Reshaping a minibinder against an HPt domain

A phenylalanine, the only one in the binding site, lies between a pair of loop aspartates and a stretch of helix bearing aliphatic and charged side chains. It belongs to the target, an HPt domain-containing protein from Pseudomonadota. The structures and outcomes described here, however reasonable they look, were computed and never measured.

Target sequence: MNKNDNKTTTTIPTYKVGVDATFLHGIIDGDKQFEKELLNIFCENAHRNMVRMQECINNNDNNGWYMATHAFKGASASIGAFDLAKALEKAQKRQDATAEEKKAMLQEIRDEFRYVLDFINEELLGMS

Starting 70-residue minibinder: DEEEEEERNARVLRMIFRLYRKLRKRLAENGKSVREVDEEFREMIYDLYEHGEDPEEALTRFILLFARRQ

Predicted complex (target, then binder):
Amino acid sequence: MNKNDNKTTTTIPTYKVGVDATFLHGIIDGDKQFEKELLNIFCENAHRNMVRMQECINNNDNNGWYMATHAFKGASASIGAFDLAKALEKAQKRQDATAEEKKAMLQEIRDEFRYVLDFINEELLGMS
Amino acid sequence: DEEEEEERNARVLRMIFRLYRKLRKRLAENGKSVREVDEEFREMIYDLYEHGEDPEEALTRFILLFARRQ
């Protein structure tokens, strides 16, 4: 009776890296306290803006949607979260889209933010 | 709460100052003029204190300036 020894472990699921670490670390320049504060401020900014975007869908507030996406886009670009910034730019240009289209765009932005958050959590854990 | 916001704004302002010093040092080390970054910094500080600009947005703009100038 033969025992077939197949391939060992499969690779761990591949992650998309949500932040350009070279860009971010070029600004940080080894200042770990600055990095910690910047990343924490970014997370708070991101959360506030995603809540605001949902409110803007609920209230049909196109100008509020534009302002929230603009602010969130700038903050994302400043830490090197360029894919997230790109998704936010797309949403910003669609401030008069339907509520259903905005819900889909906000879900895409939440998904992109997850990759960014995974990077941030790794960075902050590495500092403790 | 207004006290928490003031503390957060103070932290953000300290971050802006730290970034300004880094950019200025890097430009000087590379033999580049610091005049434009000094002017932009002064204008930003004036806007923050005199016009109530959002410190987080000011930080974002200054980081992006830093990235272009390094």

The binder faced the target with its first and third helices. Each round made swaps in the running best, initially the starting design, and was compared with it.

Round 1. R18A with A67Y was predicted to be neutral, and neither was kept. In the binder's first helix, Ala18 still touched target Phe34 but lacked the arginine's salt bridge to Asp31. In the third helix, Tyr67 met target Phe23, as alanine had. That salt bridge appeared dispensable, unless the tyrosine offset its loss.

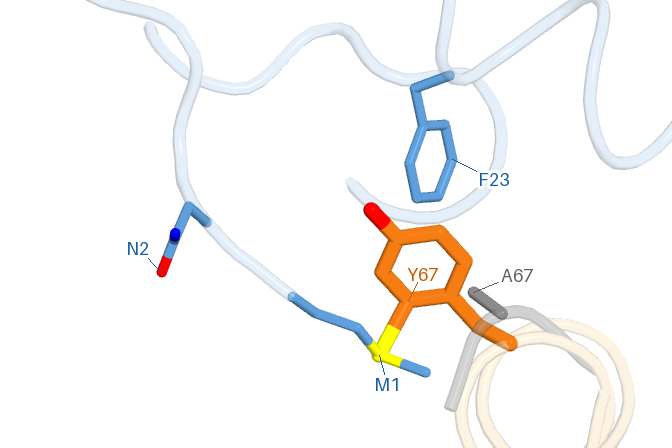
A67Y with target Met1, Asn2 and Phe23, showing the old side chain in gray, the new one in orange and target residues in blue. Throughout, dashed lines are the polar contacts of just the one model drawn; the text follows the consensus of the predictions, so the two can differ.

Round 2. The third-helix swaps L59D and F66I were predicted to be very harmful. Binder Leu59 had grazed target Leu38, and Phe66 had rested against target Ile27. The variant could not be placed reliably. A carboxylate beside a hydrophobic patch may have been costly, since burying a charge strips away its water.

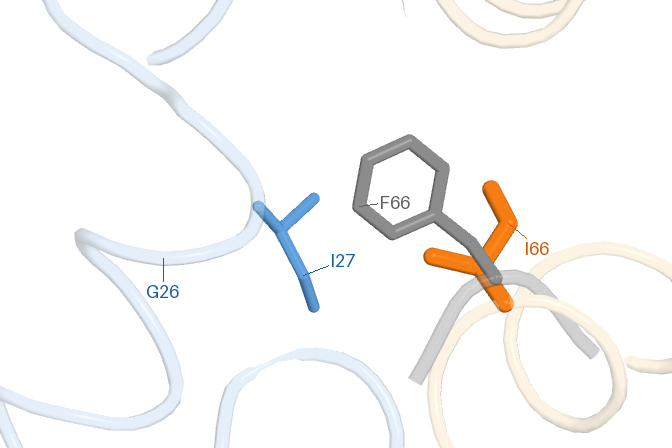
F66I overlaid on the earlier pose, with target Gly26 and Ile27.

Round 3. With E56R, E57S and A67G, the design ranked far lower and had no dependable pose. Binder Glu56 had hydrogen-bonded to target Asn45 and paired with Arg48, which an arginine might repel. Binder Glu57 had brushed target Ala71, and Ala67 had met Phe23. Serine and glycine could also have weakened the third helix.

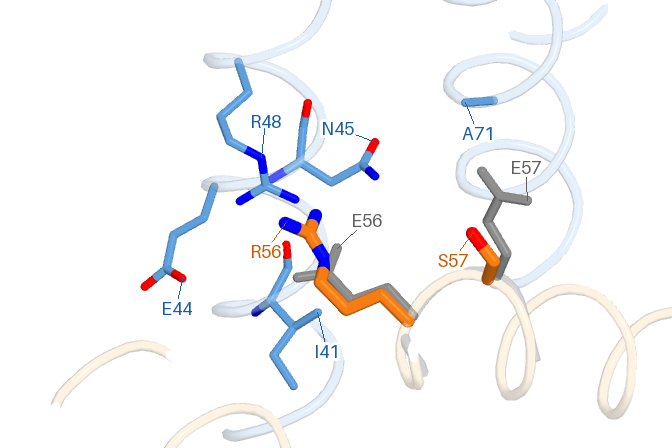
E56R and E57S overlaid on the earlier pose, with target Asn45, Arg48 and Ala71.

Round 4. E56T and F66D together were predicted to be severely damaging. Binder Thr56 touched target Asn45 but lost the hydrogen bond and the Arg48 salt bridge. Binder Asp66 scarcely reached target Ile27, and was probably a poor substitute for a ring against that nonpolar side chain.

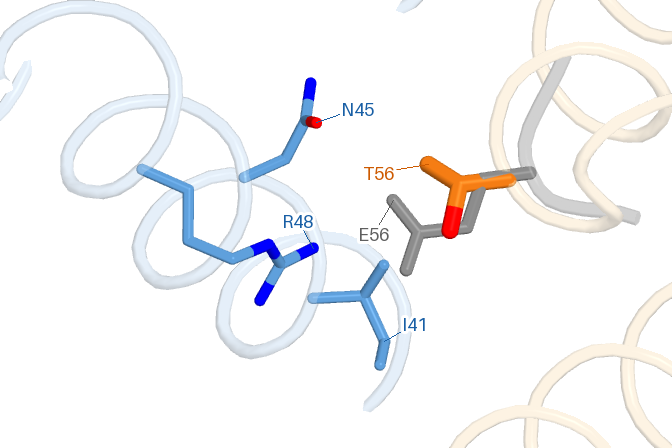
E56T with target Ile41, Asn45 and Arg48.

Round 5. M15A plus M44L was predicted to be beneficial, giving a new running best. Binder Met15 had lain against target Phe34, Glu37, Leu38 and Ile41, whereas alanine only skimmed Phe34 and Ile41. Binder position 44, in the second helix, had no lasting target contact before or after. Binder Val12 now met target Ile41 and Lys22 met Phe34, although the Arg8 salt bridge to target Glu44 and the Phe66 contact with Ile27 disappeared. Less bulk may have let the first helix settle better, but the swaps were not tested separately.

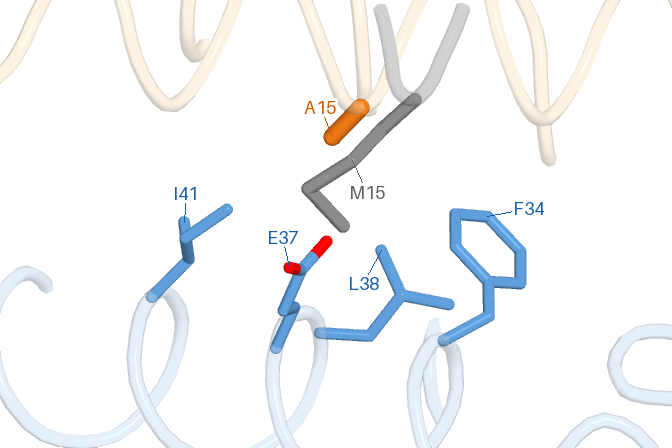
M15A with target Phe34, Glu37, Leu38 and Ile41.

Round 6. The pair R26K and E56D ranked higher and was carried forward. Binder Lys26 only grazed target Gly26 and Asp29, where arginine had made a backbone hydrogen bond and a salt bridge. Binder Asp56 touched target Asn45 without the glutamate's bonds to Asn45 and Arg48. These losses did not explain the gain. It may have arisen elsewhere: binder Arg8 recovered target Glu44 and bonded to the Ile41 backbone, while binder Glu57 settled against Ala71.

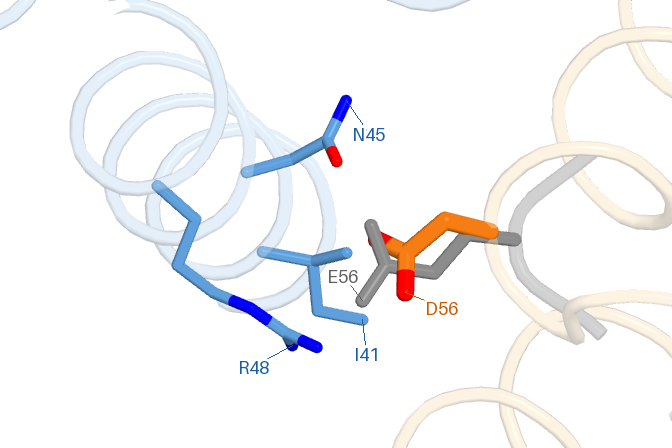
E56D with target Ile41, Asn45 and Arg48.

Round 7. R8Y with L59N was predicted to be highly deleterious, and no reliable pose emerged. Tyrosine could not reproduce the salt bridge from binder Arg8 to target Glu44. Asparagine put a polar group where binder Leu59 had nestled against target Leu38 and Ile41. Either change could have been responsible.

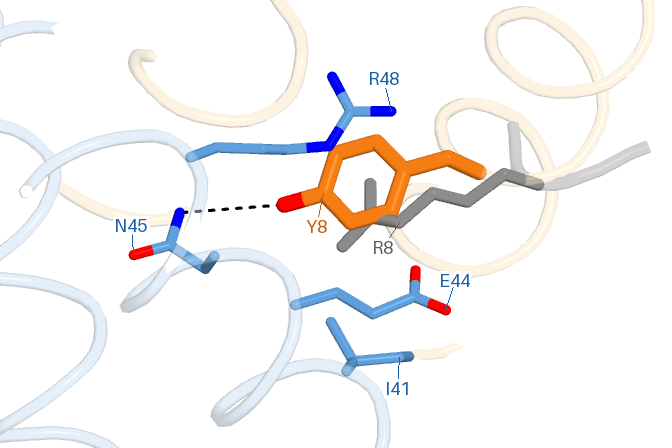
R8Y with target Ile41, Glu44, Asn45 and Arg48.

Round 8. Combining R18L and K22S ranked the design much lower. The pose shifted, and binder Leu18 kept target Phe34 but not Asp31. Binder Ser22 lost the lysine's contacts with the target's Ile28 backbone, Asp31 and Phe34. Since removing Arg18 had been tolerated in round 1, the short, uncharged serine seemed the likelier cause.

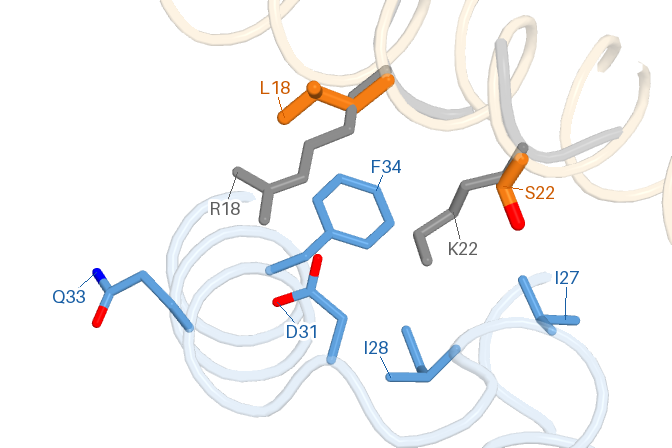
K22S and R18L with target Ile28, Asp31 and Phe34.

Round 9. R8T and R18W were predicted to be strongly harmful, leaving the pose uncertain. The binder gave up the arginines that had paired with target Glu44 and Asp31. Threonine was probably too short to reach across from position 8, and tryptophan may have fitted poorly beside target Phe34.

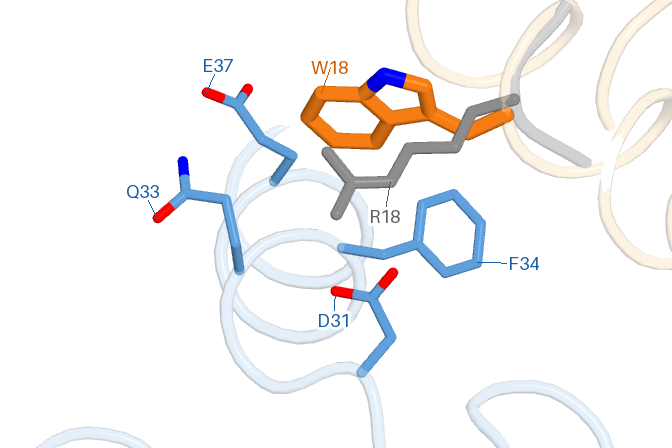
R18W with target Asp31, Gln33, Phe34 and Glu37.

Round 10. The variant carrying R8F and K22R ranked far lower. Binder Phe8 lay against target Ile41 and Glu44 without the arginine's polar bonds. Binder Arg22 bonded to the target's Ile27 and Ile28 backbone and paired with Asp29 and Asp31, while binder Asp56 gained bonds to Asn45 and Arg48. With those positions well supplied, suspicion fell on the loss of Arg8.

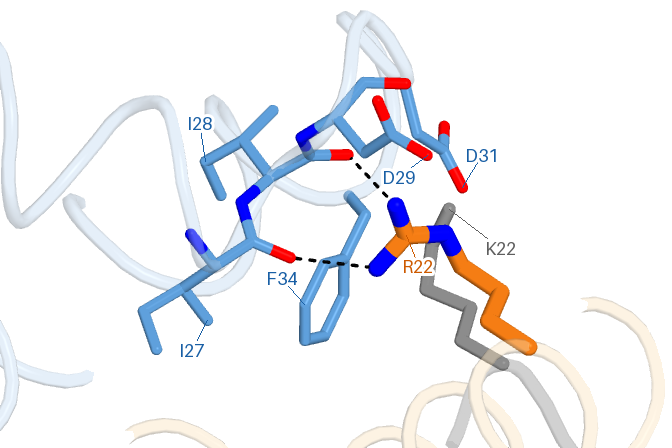
K22R with target Ile27, Ile28, Asp29 and Asp31.

Round 11. R11N, L19Y and I63H were predicted to be very damaging, and the variant found no convincing placement. Binder Arg11 had paired with target Glu37 and Glu44, Leu19 had touched Phe34, and Ile63 had sat against Ile27, Leu38 and Ser78. Losing a charge while adding polar rings to hydrophobic contacts offered several possible causes.

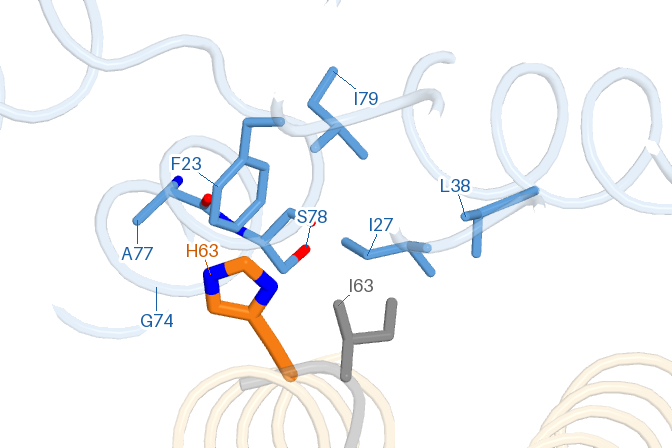
I63H overlaid on the earlier pose, with target Ile27, Leu38 and Ser78.

Round 12. R8E with A15E was predicted to be severely deleterious. Without a trustworthy pose, the reasons could only be inferred. Binder Glu8 would face its own charge in target Glu44, and Glu15 would bring a carboxylate to hydrophobic Phe34 and Ile41, near acidic Glu37.

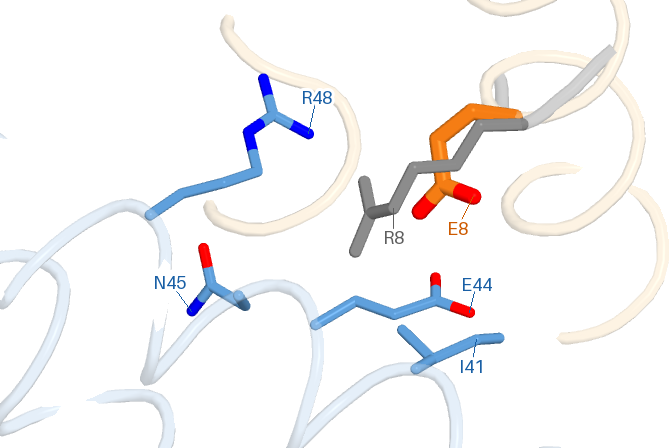
R8E overlaid on the earlier pose, with target Ile41, Glu44 and Arg48.

Round 13. R18Y, L64F and F66Y were predicted to be advantageous, and all entered the running best. Binder Tyr18 replaced the salt bridge to target Asp31 with a hydrogen bond and stayed against Phe34. Binder Phe64 covered target Ala77 as well as Ser78. Binder Tyr66 kept target Ile27 and added a hydrogen bond to Asp29. Binder Lys22 left target Asp31 and Phe34 for Asp29 and the Ile27 backbone. Tyrosine's ring and hydroxyl plausibly suited this mix of nonpolar and acidic residues, though no single swap could be credited.

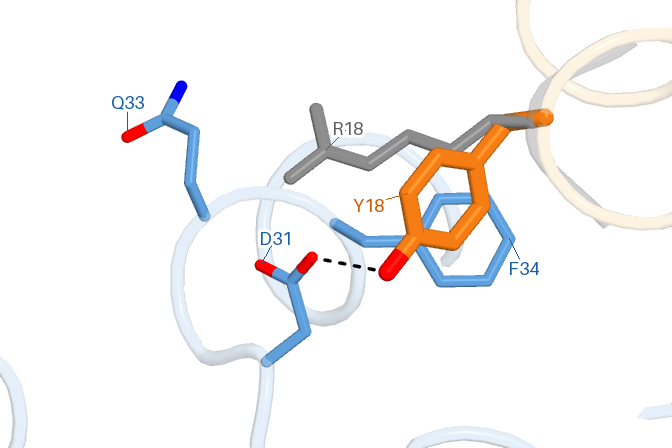
R18Y with target Asp31, Gln33 and Phe34.

Round 14. K22R and R69L were predicted to be harmless but no better, and were not kept. Binder Arg22 preserved the bonds to the target's Ile27 and Ile28 backbone and moved its salt bridge from Asp29 to Asp31, while Tyr66 lost its bond to Asp29. Binder position 69 stayed clear of the target. Tolerance of Arg22 here further implicated R8F in round 10.

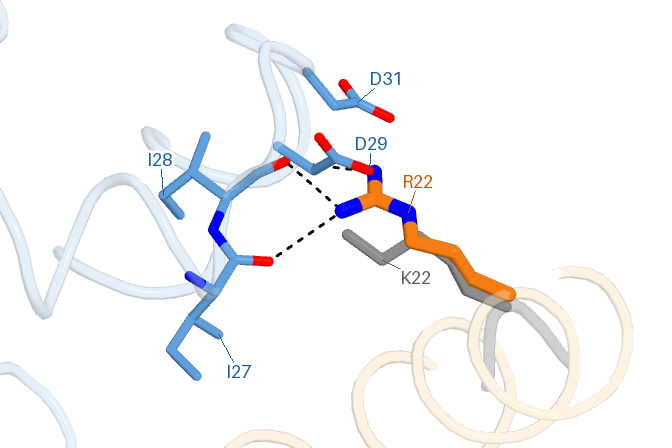
K22R with target Ile27, Ile28, Asp29 and Asp31.

Round 15. D1S plus F17E ranked about level, leaving the running best unchanged. Neither the binder's N-terminal residue nor position 17 in its first helix held a target contact before or after, which probably explained the indifference.

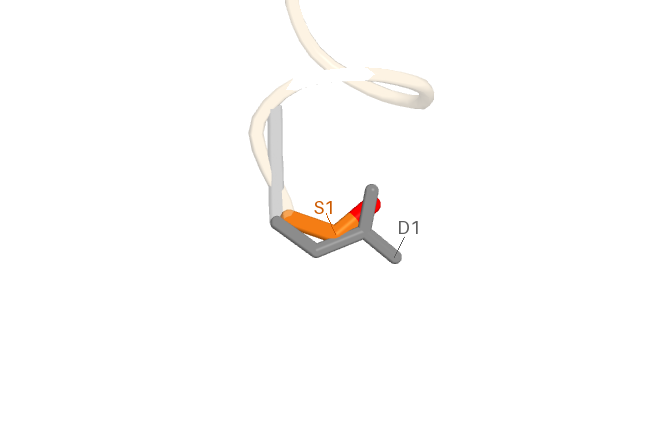
D1S, with no target residue near enough to draw.

Round 16. K22R with A67V was predicted to be tolerated, without a gain, and was set aside. Binder Arg22 again kept the backbone bonds and switched to target Asp31, and Tyr66 again lost Asp29. Binder Val67 reached target Phe23 and Ile27, where alanine now had no steady contact, but the added packing brought no net benefit.

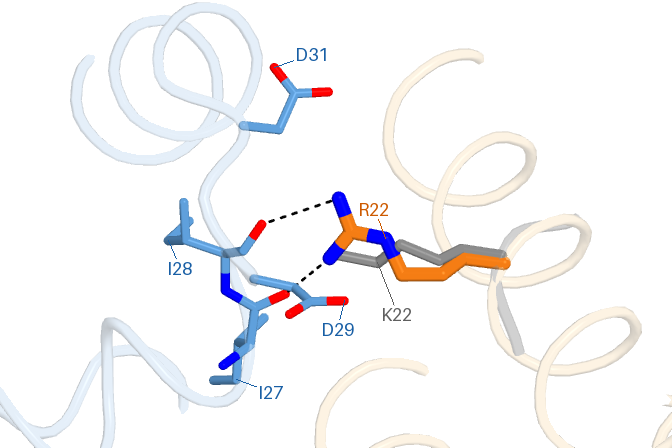
K22R in this variant, with target Ile27, Ile28, Asp29 and Asp31.

Round 17. With R8Q, A15V and I63L, the design ranked much lower and could not be positioned with confidence. Binder Gln8 lacked the charge to pair with target Glu44. Binder Val15 may have crowded target Phe34 and Ile41, and Leu63 may have fitted Ile27 and Ser78 differently from isoleucine.

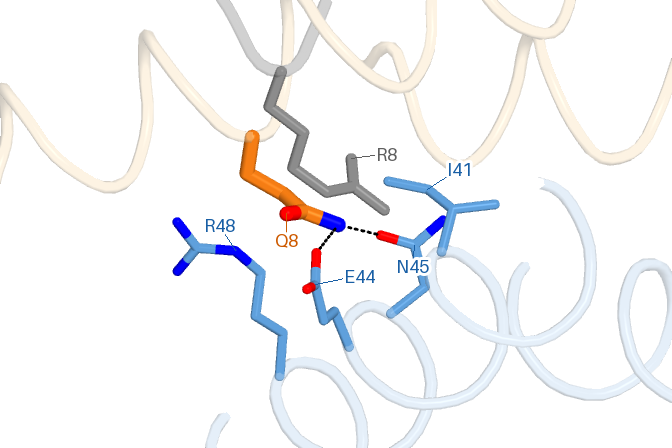
R8Q with target Ile41, Glu44, Asn45 and Arg48.

Round 18. R8Y, R11F and K22L were predicted to be extremely harmful, with no settled pose. These swaps removed the first-helix charges that had paired with target Glu44, Glu37 and Asp29, along with their hydrogen bonds to the target backbone. Uncharged, largely hydrophobic side chains probably could not satisfy this acidic surface.

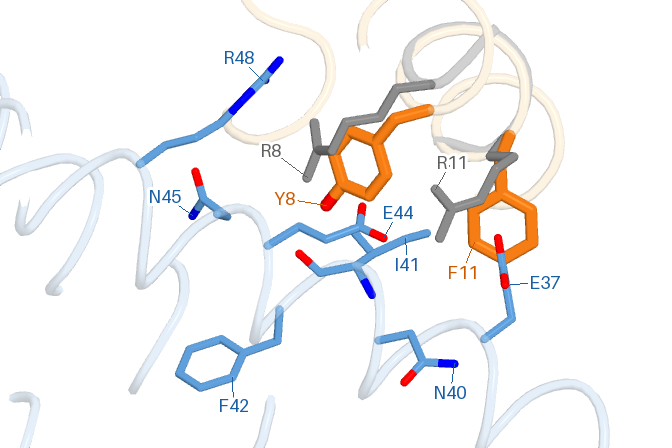
R8Y and R11F overlaid on the earlier pose, with target Glu37, Ile41 and Glu44.

The best design overall came from round 13 and carried M15A, R18Y, R26K, M44L, E56D, L64F and F66Y. It ranked far higher than the start, with a confidently predicted interface.

Final sequence: DEEEEEERNARVLRAIFYLYRKLRKKLAENGKSVREVDEEFRELIYDLYEHGEDPDEALTRFIFLYARRQ

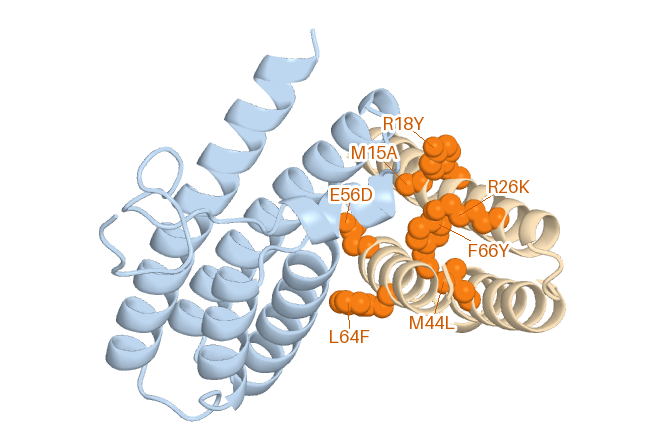
The final complex, with the target in pale blue, the binder in pale orange and side chains that differ from the start as orange spheres.

For this target, the predictions favored positive charge along the binder's first helix. Arg8 and Arg11 served target Glu44 and Glu37, and every variant lacking Arg8 fared far worse, although each carried other swaps. Binder position 22 suited lysine or arginine, able to reach both the target's Ile27 and Ile28 backbone and a loop aspartate. Binder Lys26 also paired with target Asp29.

The modelled hydrophobic contacts came from binder Val12 against target Ile41, Leu19 against Phe34, Ile63 against Ile27, and Phe64 against Ala77 and Ser78, with a small alanine at binder position 15. Tyrosines at binder positions 18 and 66 combined packing with hydrogen bonds to the aspartates, and Asp56 sufficed beside target Asn45. The predictions argued against stripping the charge from binder positions 8, 11 or 22, placing acids at 8, 15, 59 or 66, or making 59 or 63 polar, though each of these warnings rested on combined swaps.